Designing an antibody Fv against a Hymenobacter acyl carrier protein

The target is an acyl carrier protein from Hymenobacter.

Target sequence: METAQAVLAFIQEATGTQDLPLTPATSFEEDLGVTGDDAVRLLQDLAARYHVDLAHLRWDKYFHPEPSLGVRYRAVAPFTVGDILRAVEHGGFGPAHS

Starting Fv: VH: EVQLVESGGGLVQPGGSLRLSCAASGFTISSYVMHWVRQAPGKGLEWVASIYPSSGSTSYADSVKGRFTISADTSKNTAYLQMNSLRAEDTAVYYCARSLRGPYMSSSGPRYFDYWGQGTLVTVSS VL: DIQMTQSPSSLSASVGDRVTITCRASQSIGNQLAWYQQKPGKAPKLLIYSASILKSGVPSRFSGSRSGTDFTLTISSLQPEDFATYYCQQYYGGYPITFGQGTKVEIK

Computed backbone of the complex, before any changes:
């Protein structure tokens, strides 16, 4: 409970979305607008702070590369606040995120 | 009370330069992202430039790259827009605006403008 | 760049009417969309952010919704003070900020 609340507060502060209610379904890209190198920096620091192993996270499954030339890239799977909360609880990502 | 007050607008010939100022009060600009948005007479809104005063990170619309420079002086709580090589199509009211700063956001995050200044008119005419 | 196509460009309506304004993004922008109201001679005023969240102090007759890349601003019962031009704005990460071209709402 307290760890989950701390993780939510960290995400809100990191993204500047303190006025946006977060739920486990909240998507990093669709709802928070976290993409590209911003996503990498945020998740690396979150993982270090909350002791999350990122080894099994497939970044290209969930996050577009930095936009270029204005063309659309392939669809990515949703990466949610719930995914982070579970990763913090378990210390890492499982095969579903590979 | 949050306020943004633009100044420095005026009449200038094509090829000339102007420097706009945006004096902020009621908040510290280093805790936010600062923006310039312009509106040509009778036309819509066009984003011009943004700065993260805390890091100095900047971004520009293609229409102004190489001609305009956004900057900030955190000790004066003021953002600036240096406009060089002005063209007739730069004629507009220039608004200063702010958005929330996410410390991990350099090109993403909540870049909607919760407060705007009153605007300052720049007229580029022979 | 992400283009925001706003419609209609103008409309006339009576006090009490339901008014709907739409914006379509040229690609997915998630919920990274804001709506602004601008009255003549004034700076724009934020109404809605994150597609559907009403800014504090904005009357509840304003609402926003999203269906895919189509976004809608609704005024449930138009008031005389709602005469203005309305703009949508996307702020999707990694892209230059862009606005719709605006919708002028005139009160009959």

The site is largely acidic. It includes helical residues such as A14, E29, E30, D38 and D45, and loops around D19, G33 and H64. Binder residues carry H: for the heavy chain or L: for the light chain, and unprefixed residues belong to the target. Numbering is sequential along each chain. All structures and binding outcomes here come from computation, not experiment.

1. In CDR-H3, H:S106 hydrogen-bonds to D38 through both backbone and side chain, and H:P110 rests on T17. Is the variant with H:S106Y and H:P110S the better binder? Prediction: No, far worse, so the starting design stays. No reliable bound structure emerges. Losing the small hydroxyl beside D38 may matter, but the two changes are not separated.

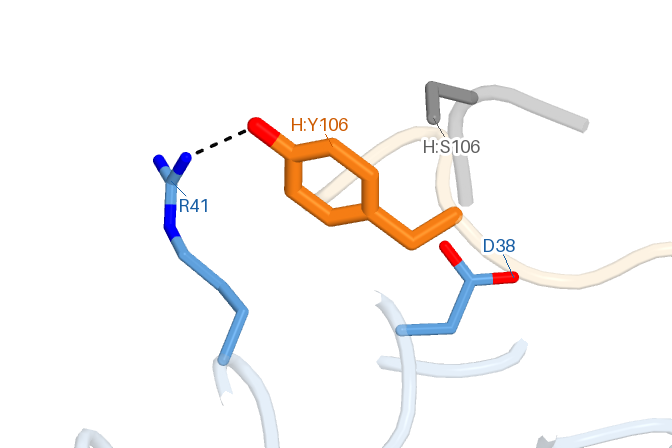
H:S106Y near D38 and R41, with the old side chain gray, the new one orange and target residues blue. Dashes in these pictures mark polar contacts in a single prediction; the description keeps to bonds found in a majority of the models.

2. H:G102 skims E13 through G16, H:S106 bonds to D38, and L:Y92 lies against E29 and hydrogen-bonds to it. With H:G102Y, H:S106Q and L:Y92W, which way would binding move? Prediction: Sharply downward, and the changes are dropped. The Fv cannot be placed with confidence. All three side chains grow, so crowding is one possible cause.

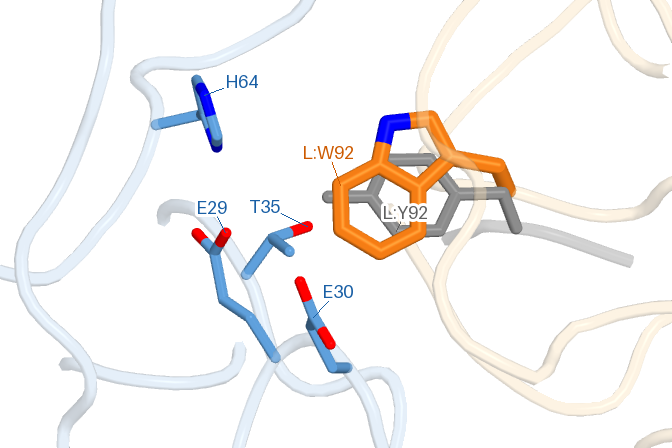
L:Y92W with target residues E29, E30, T35 and H64.

3. H:G102 lightly meets E13 through G16, while L:I53 in CDR-L2 leans on L20. Are H:G102W and L:I53W tolerated without loss of affinity? Prediction: No, much affinity is lost, and the starting design stands. There is no trustworthy complex to show which tryptophan is responsible.

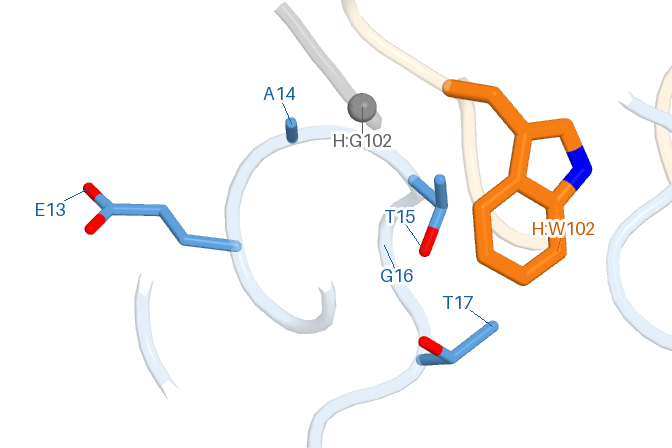
H:G102W beside target residues E13 through T17.

4. H:S106 bonds to D38. In CDR-L1, L:S28 hydrogen-bonds to E30, while L:Q32 bonds to the backbone of E30 and D31 and touches G33. If we make H:S106R, L:S28A and L:Q32L, do we lose affinity? Prediction: No, we gain it, and all three carry forward. H:R106 keeps the backbone bond to D38 and lies along R41 despite their like charges. L:L32 fits against E30, D31 and G33, and L:A28 has no lasting contact. The added packing may outweigh the lost hydrogen bonds.

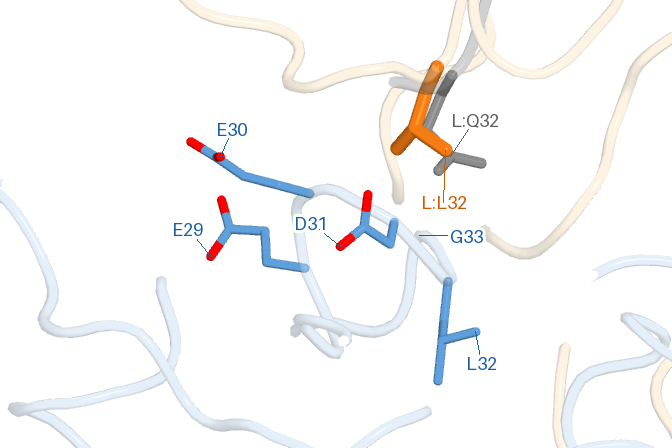
L:Q32L with target residues E29 through G33.

5. L:I53 now only grazes L20, and L:G93 in CDR-L3 hardly reaches G33, T35 and P67. Is there any binding benefit from L:I53Y and L:G93R? Prediction: Yes, a benefit, and both join the best design so far. L:Y53 covers L20 and P21. L:R93 lies against T35 and H64 and hydrogen-bonds to H64 and the P65 backbone. Filling these loose spots plausibly offsets two lost hydrogen bonds, from H:Y104 to A14 and from L:Y92 to E29.

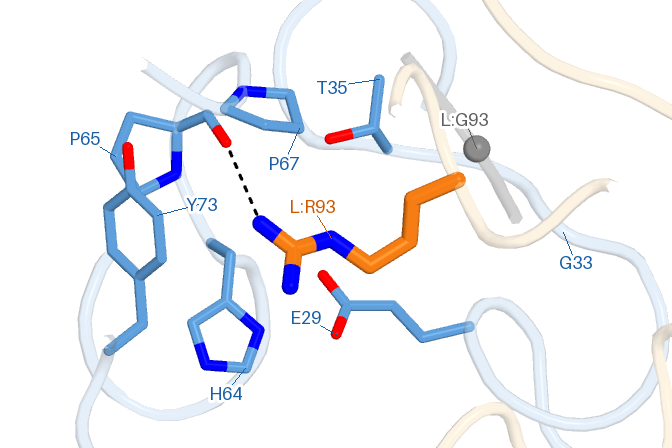
L:G93R among target residues including T35, H64 and P65.

6. H:G109 shares a backbone hydrogen bond with G33, and L:Y53 covers L20 and P21. Is the variant with H:G109L and L:Y53W going to bind worse? Prediction: Yes, far worse, and neither is kept. No dependable binding arrangement appears. Glycine may allow a loop shape that leucine resists, though the tryptophan could also be responsible.

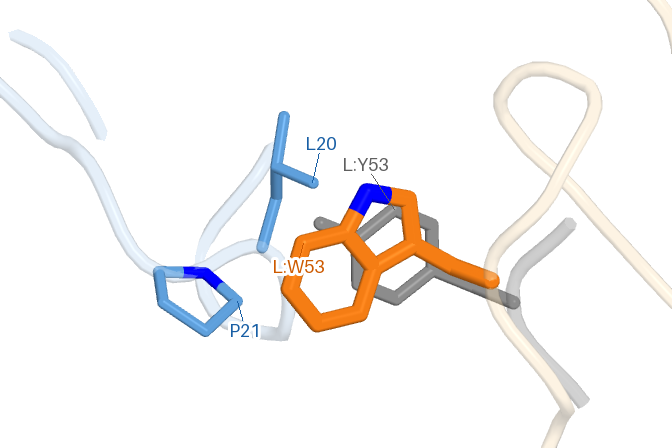
L:Y53W beside target residues L20 and P21.

7. H:Y104 nestles among F10, A14, R41, L42 and D45, hydrogen-bonding to R41 and D45. H:G102 skims E13 through G16, L:L32 meets E30, D31 and G33, and L:Y53 covers L20 and P21. Do H:G102A, H:Y104N, L:L32Y and L:Y53W make a better binder? Prediction: No, a far worse one, which is set aside. Its placement is uncertain. Removing the well-packed ring of H:Y104 is a reasonable suspect, but only one of four.

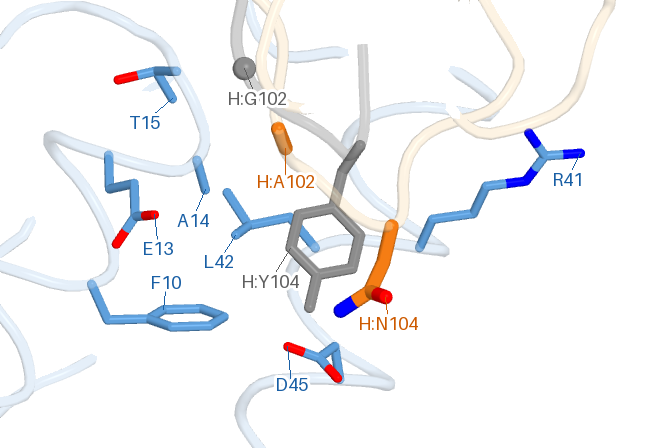
H:Y104N and H:G102A with target residues including F10, A14, R41, L42 and D45.

8. L:S50 brushes L20, and L:Y95 rests on P67. If the best design so far acquires L:S50L and L:Y95V, where does binding go? Prediction: Steeply down, so both are discarded. With no credible bound structure, contacts cannot explain the drop.

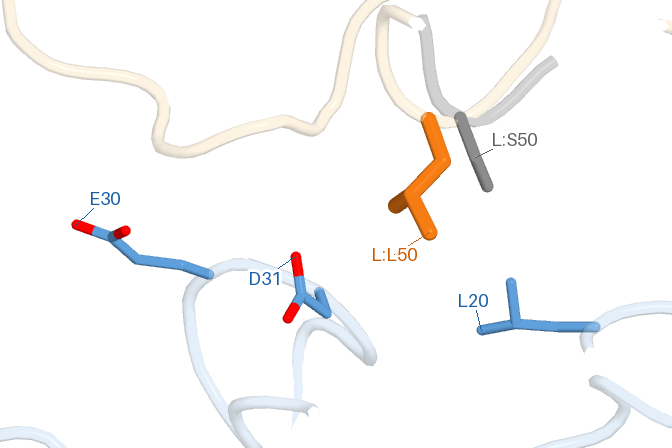
L:S50L with target residues L20, E30 and D31.

9. H:P110 sits against G16 and T17, and L:Y95 against P67. Are H:P110S and L:Y95P tolerated? Prediction: Yes, with affinity about unchanged, though they are not adopted. Neither new residue holds a steady contact. CDR-H3 gains hydrogen bonds to A14 and G16 while losing those to E66 and G33. Both old side chains seem dispensable, which points suspicion toward H:S106Y in round 1 and L:S50L in round 8.

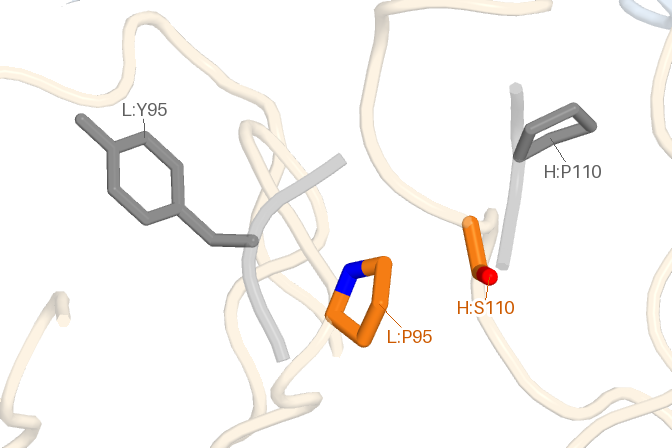
H:P110S and L:Y95P, with the old binder laid onto the new pose and no target residue near enough to draw.

10. H:G102 still grazes E13 through G16, and L:L32 fits against E30, D31 and G33. If we make H:G102H and L:L32Y, do we lose affinity? Prediction: Yes, it falls greatly, and neither carries forward. The complex is too uncertain to read. Either position may lack room for a ring.

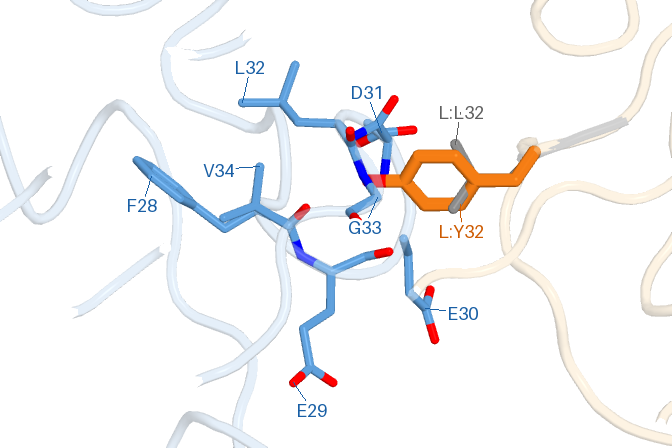
L:L32Y laid onto the earlier design's pose, with target residues F28 through V34.

11. H:Y104 occupies the patch between F10, A14, R41, L42 and D45, and H:S107 hydrogen-bonds to D38 and E66. L:Y92 brushes E29, and L:R93 engages T35, H64 and P65. Is there any benefit from H:Y104N, H:S107T, L:Y92V and L:R93K? Prediction: None. The set is a large liability and is dropped. H:N104 keeps the bonds to R41 and D45 but loses the ring's packing, H:T107 loses E66, and L:V92 has no stable contact. L:K93 leaves H64 and forms salt bridges with D38 and E66. The new charge pairs apparently cannot replace what is lost.

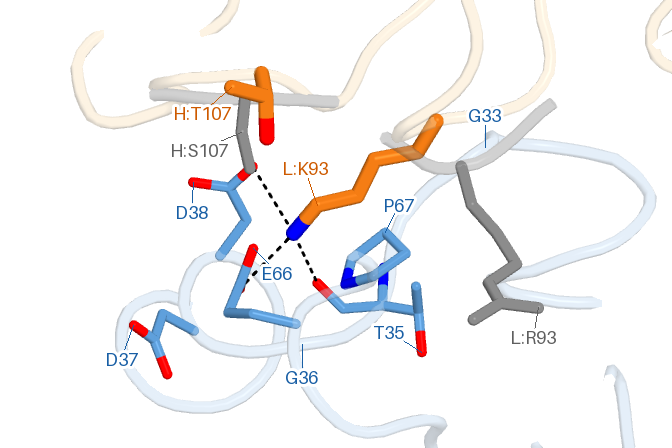
L:R93K and H:S107T with target residues including T35, D38 and E66.

12. H:G109 bonds to the G33 backbone, framework residue L:Y49 touches D19 and bonds to its backbone, and L:Y53 covers L20 and P21. Will H:G109R, L:Y49S and L:Y53W weaken binding? Prediction: Yes, greatly, so the best design so far stays. H:R109 forms salt bridges with D38 and E66, and L:W53 spans D19 through P21, but L:S49 scarcely reaches D19. The G33 bond at H:109 disappears, as do bonds from H:S107 to D38 and E66 and from H:S108 to G33. Disturbing this network may cost more than the salt bridges return.

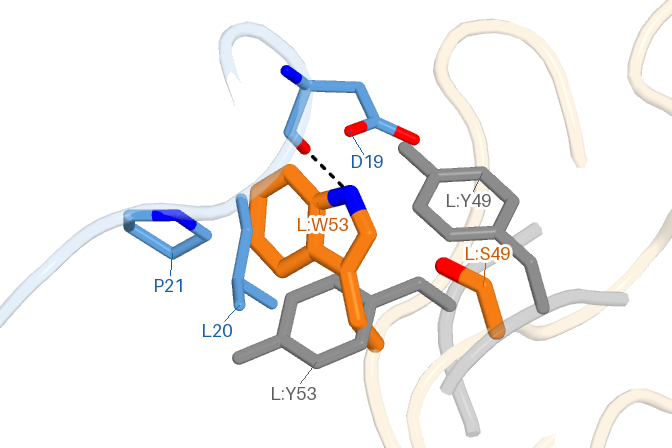
L:Y53W and L:Y49S with target residues D19, L20 and P21.

13. H:L100 touches G16, H:P103 touches A14, H:P110 meets G16 and T17, and H:Y112 has no consistent contact. Is the variant with H:L100R, H:P103K, H:P110R and H:Y112P the better binder? Prediction: Yes, better, and all four are kept. H:R100 forms a salt bridge with D19, and H:K103 makes backbone-to-backbone bonds with E13 and A14. H:R110 only grazes the target's L32, and H:P112 stays out of steady contact. Nearby, H:Y104 regains its A14 bond and H:R111 engages G16 and T17, although H:S108 loses its G33 bond and L:L32 some packing. Charge pairing may help, as may replacing proline with a residue whose backbone can donate a hydrogen bond.

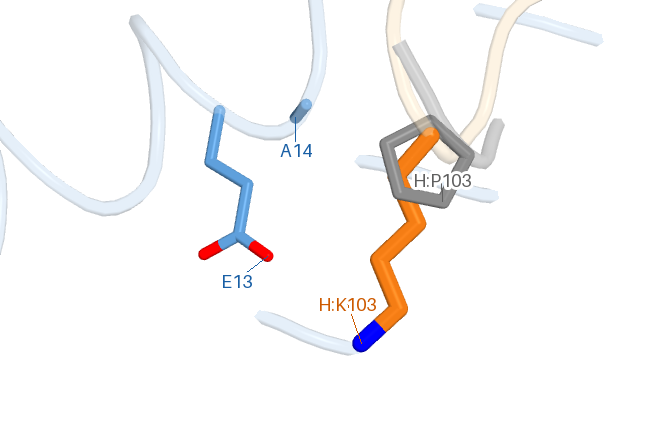
H:P103K beside target residues E13 and A14.

14. H:G102 skims E13 through G16, H:M105 lies among A14, T15, V34 and D38, and L:Y49 bonds to the D19 backbone. With H:G102M, H:M105N and L:Y49F, which way would binding move? Prediction: Downward, and the changes are left behind. H:M102 gains contact with T15, but H:N105 only brushes D38. L:F49 meets D19 and L20 without the hydrogen bond. The H:R100 salt bridge and the hold of H:K103 on E13 also go. Lost methionine packing plausibly contributes alongside these polar losses.

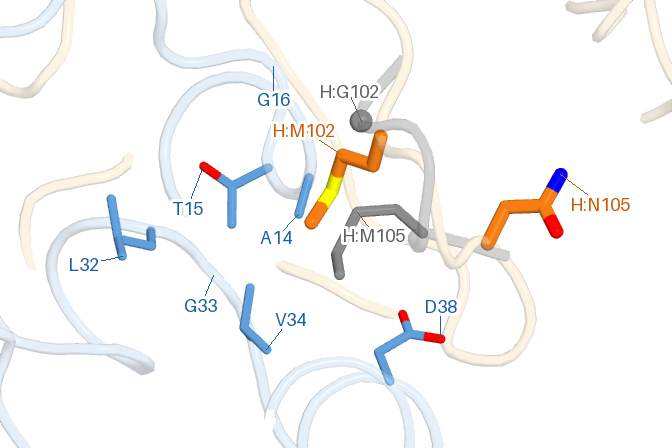
H:G102M and H:M105N with target residues including A14, T15, V34 and D38.

15. L:R93 now forms a salt bridge with E29 and engages T35 and H64, while L:Y95 has no persistent contact. Is there any benefit from L:R93F and L:Y95S? Prediction: Yes, binding improves, and both are kept. L:F93 settles among E29, G33, T35, H64, P67 and Y73, L:S95 just reaches L69, and H:S108 gains contact with V34. Broad aromatic packing probably suits this spot better than charge, though the changes are not tested apart.

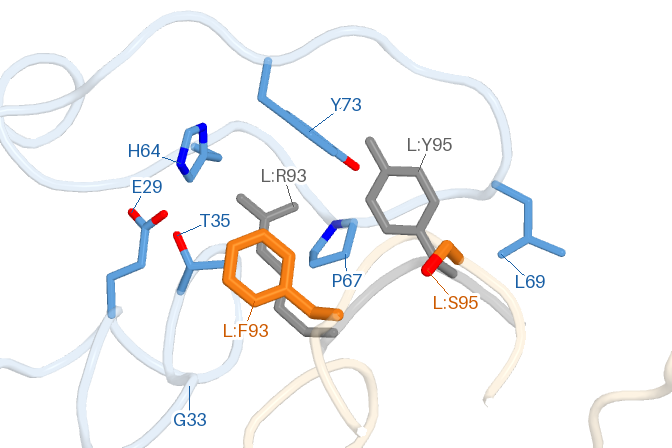
L:R93F and L:Y95S with target residues including T35, H64, P67, L69 and Y73.

The round 15 design is the best overall and is predicted to bind far better than the start, with a confidently modelled interface. It carries H:L100R, H:P103K, H:S106R, H:P110R, H:Y112P, L:S28A, L:Q32L, L:I53Y, L:G93F and L:Y95S.

Final Fv: VH: EVQLVESGGGLVQPGGSLRLSCAASGFTISSYVMHWVRQAPGKGLEWVASIYPSSGSTSYADSVKGRFTISADTSKNTAYLQMNSLRAEDTAVYYCARSRRGKYMRSSGRRPFDYWGQGTLVTVSS VL: DIQMTQSPSSLSASVGDRVTITCRASQAIGNLLAWYQQKPGKAPKLLIYSASYLKSGVPSRFSGSRSGTDFTLTISSLQPEDFATYYCQQYYFGSPITFGQGTKVEIK

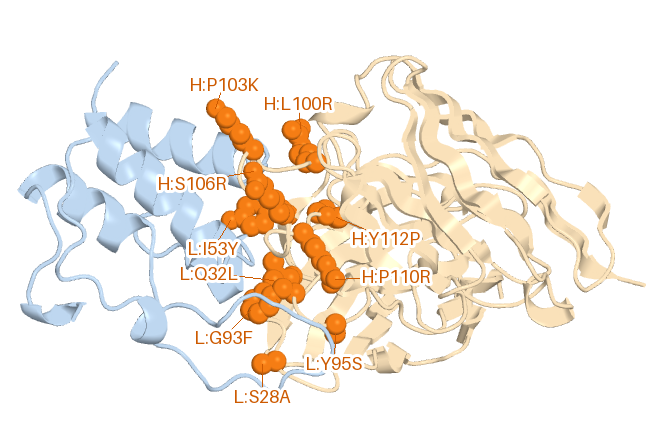
The final complex, with the target pale blue, the binder pale orange and side chains that differ from the start as orange spheres.

What does this target want from a binder? The predictions favor a CDR-H3 that combines packing with backbone hydrogen bonds. That means aromatic H:Y104 against F10 and L42, hydrophobic H:M105 against T15 and V34, and an H:K103 backbone free to bond with E13 and A14. H:R106, followed by small H:S107, H:S108 and H:G109, holds D38 and G33, while H:R100 and H:R111 pair with D19. On the light chain, they favor leucine at L:32 and rings at L:Y49, L:Y53 and L:F93, with L:N31, L:R66 and L:Y92 as polar partners for E29 through D31.

The predictions disfavor sets that replace H:G102 or H:G109, put asparagine at H:104 or H:105, or introduce L:W53 or L:Y32, although none of these changes is tested alone. Even on this acidic surface, new salt bridges are not expected to rescue a design that gives up its central packing or hydrogen bonds.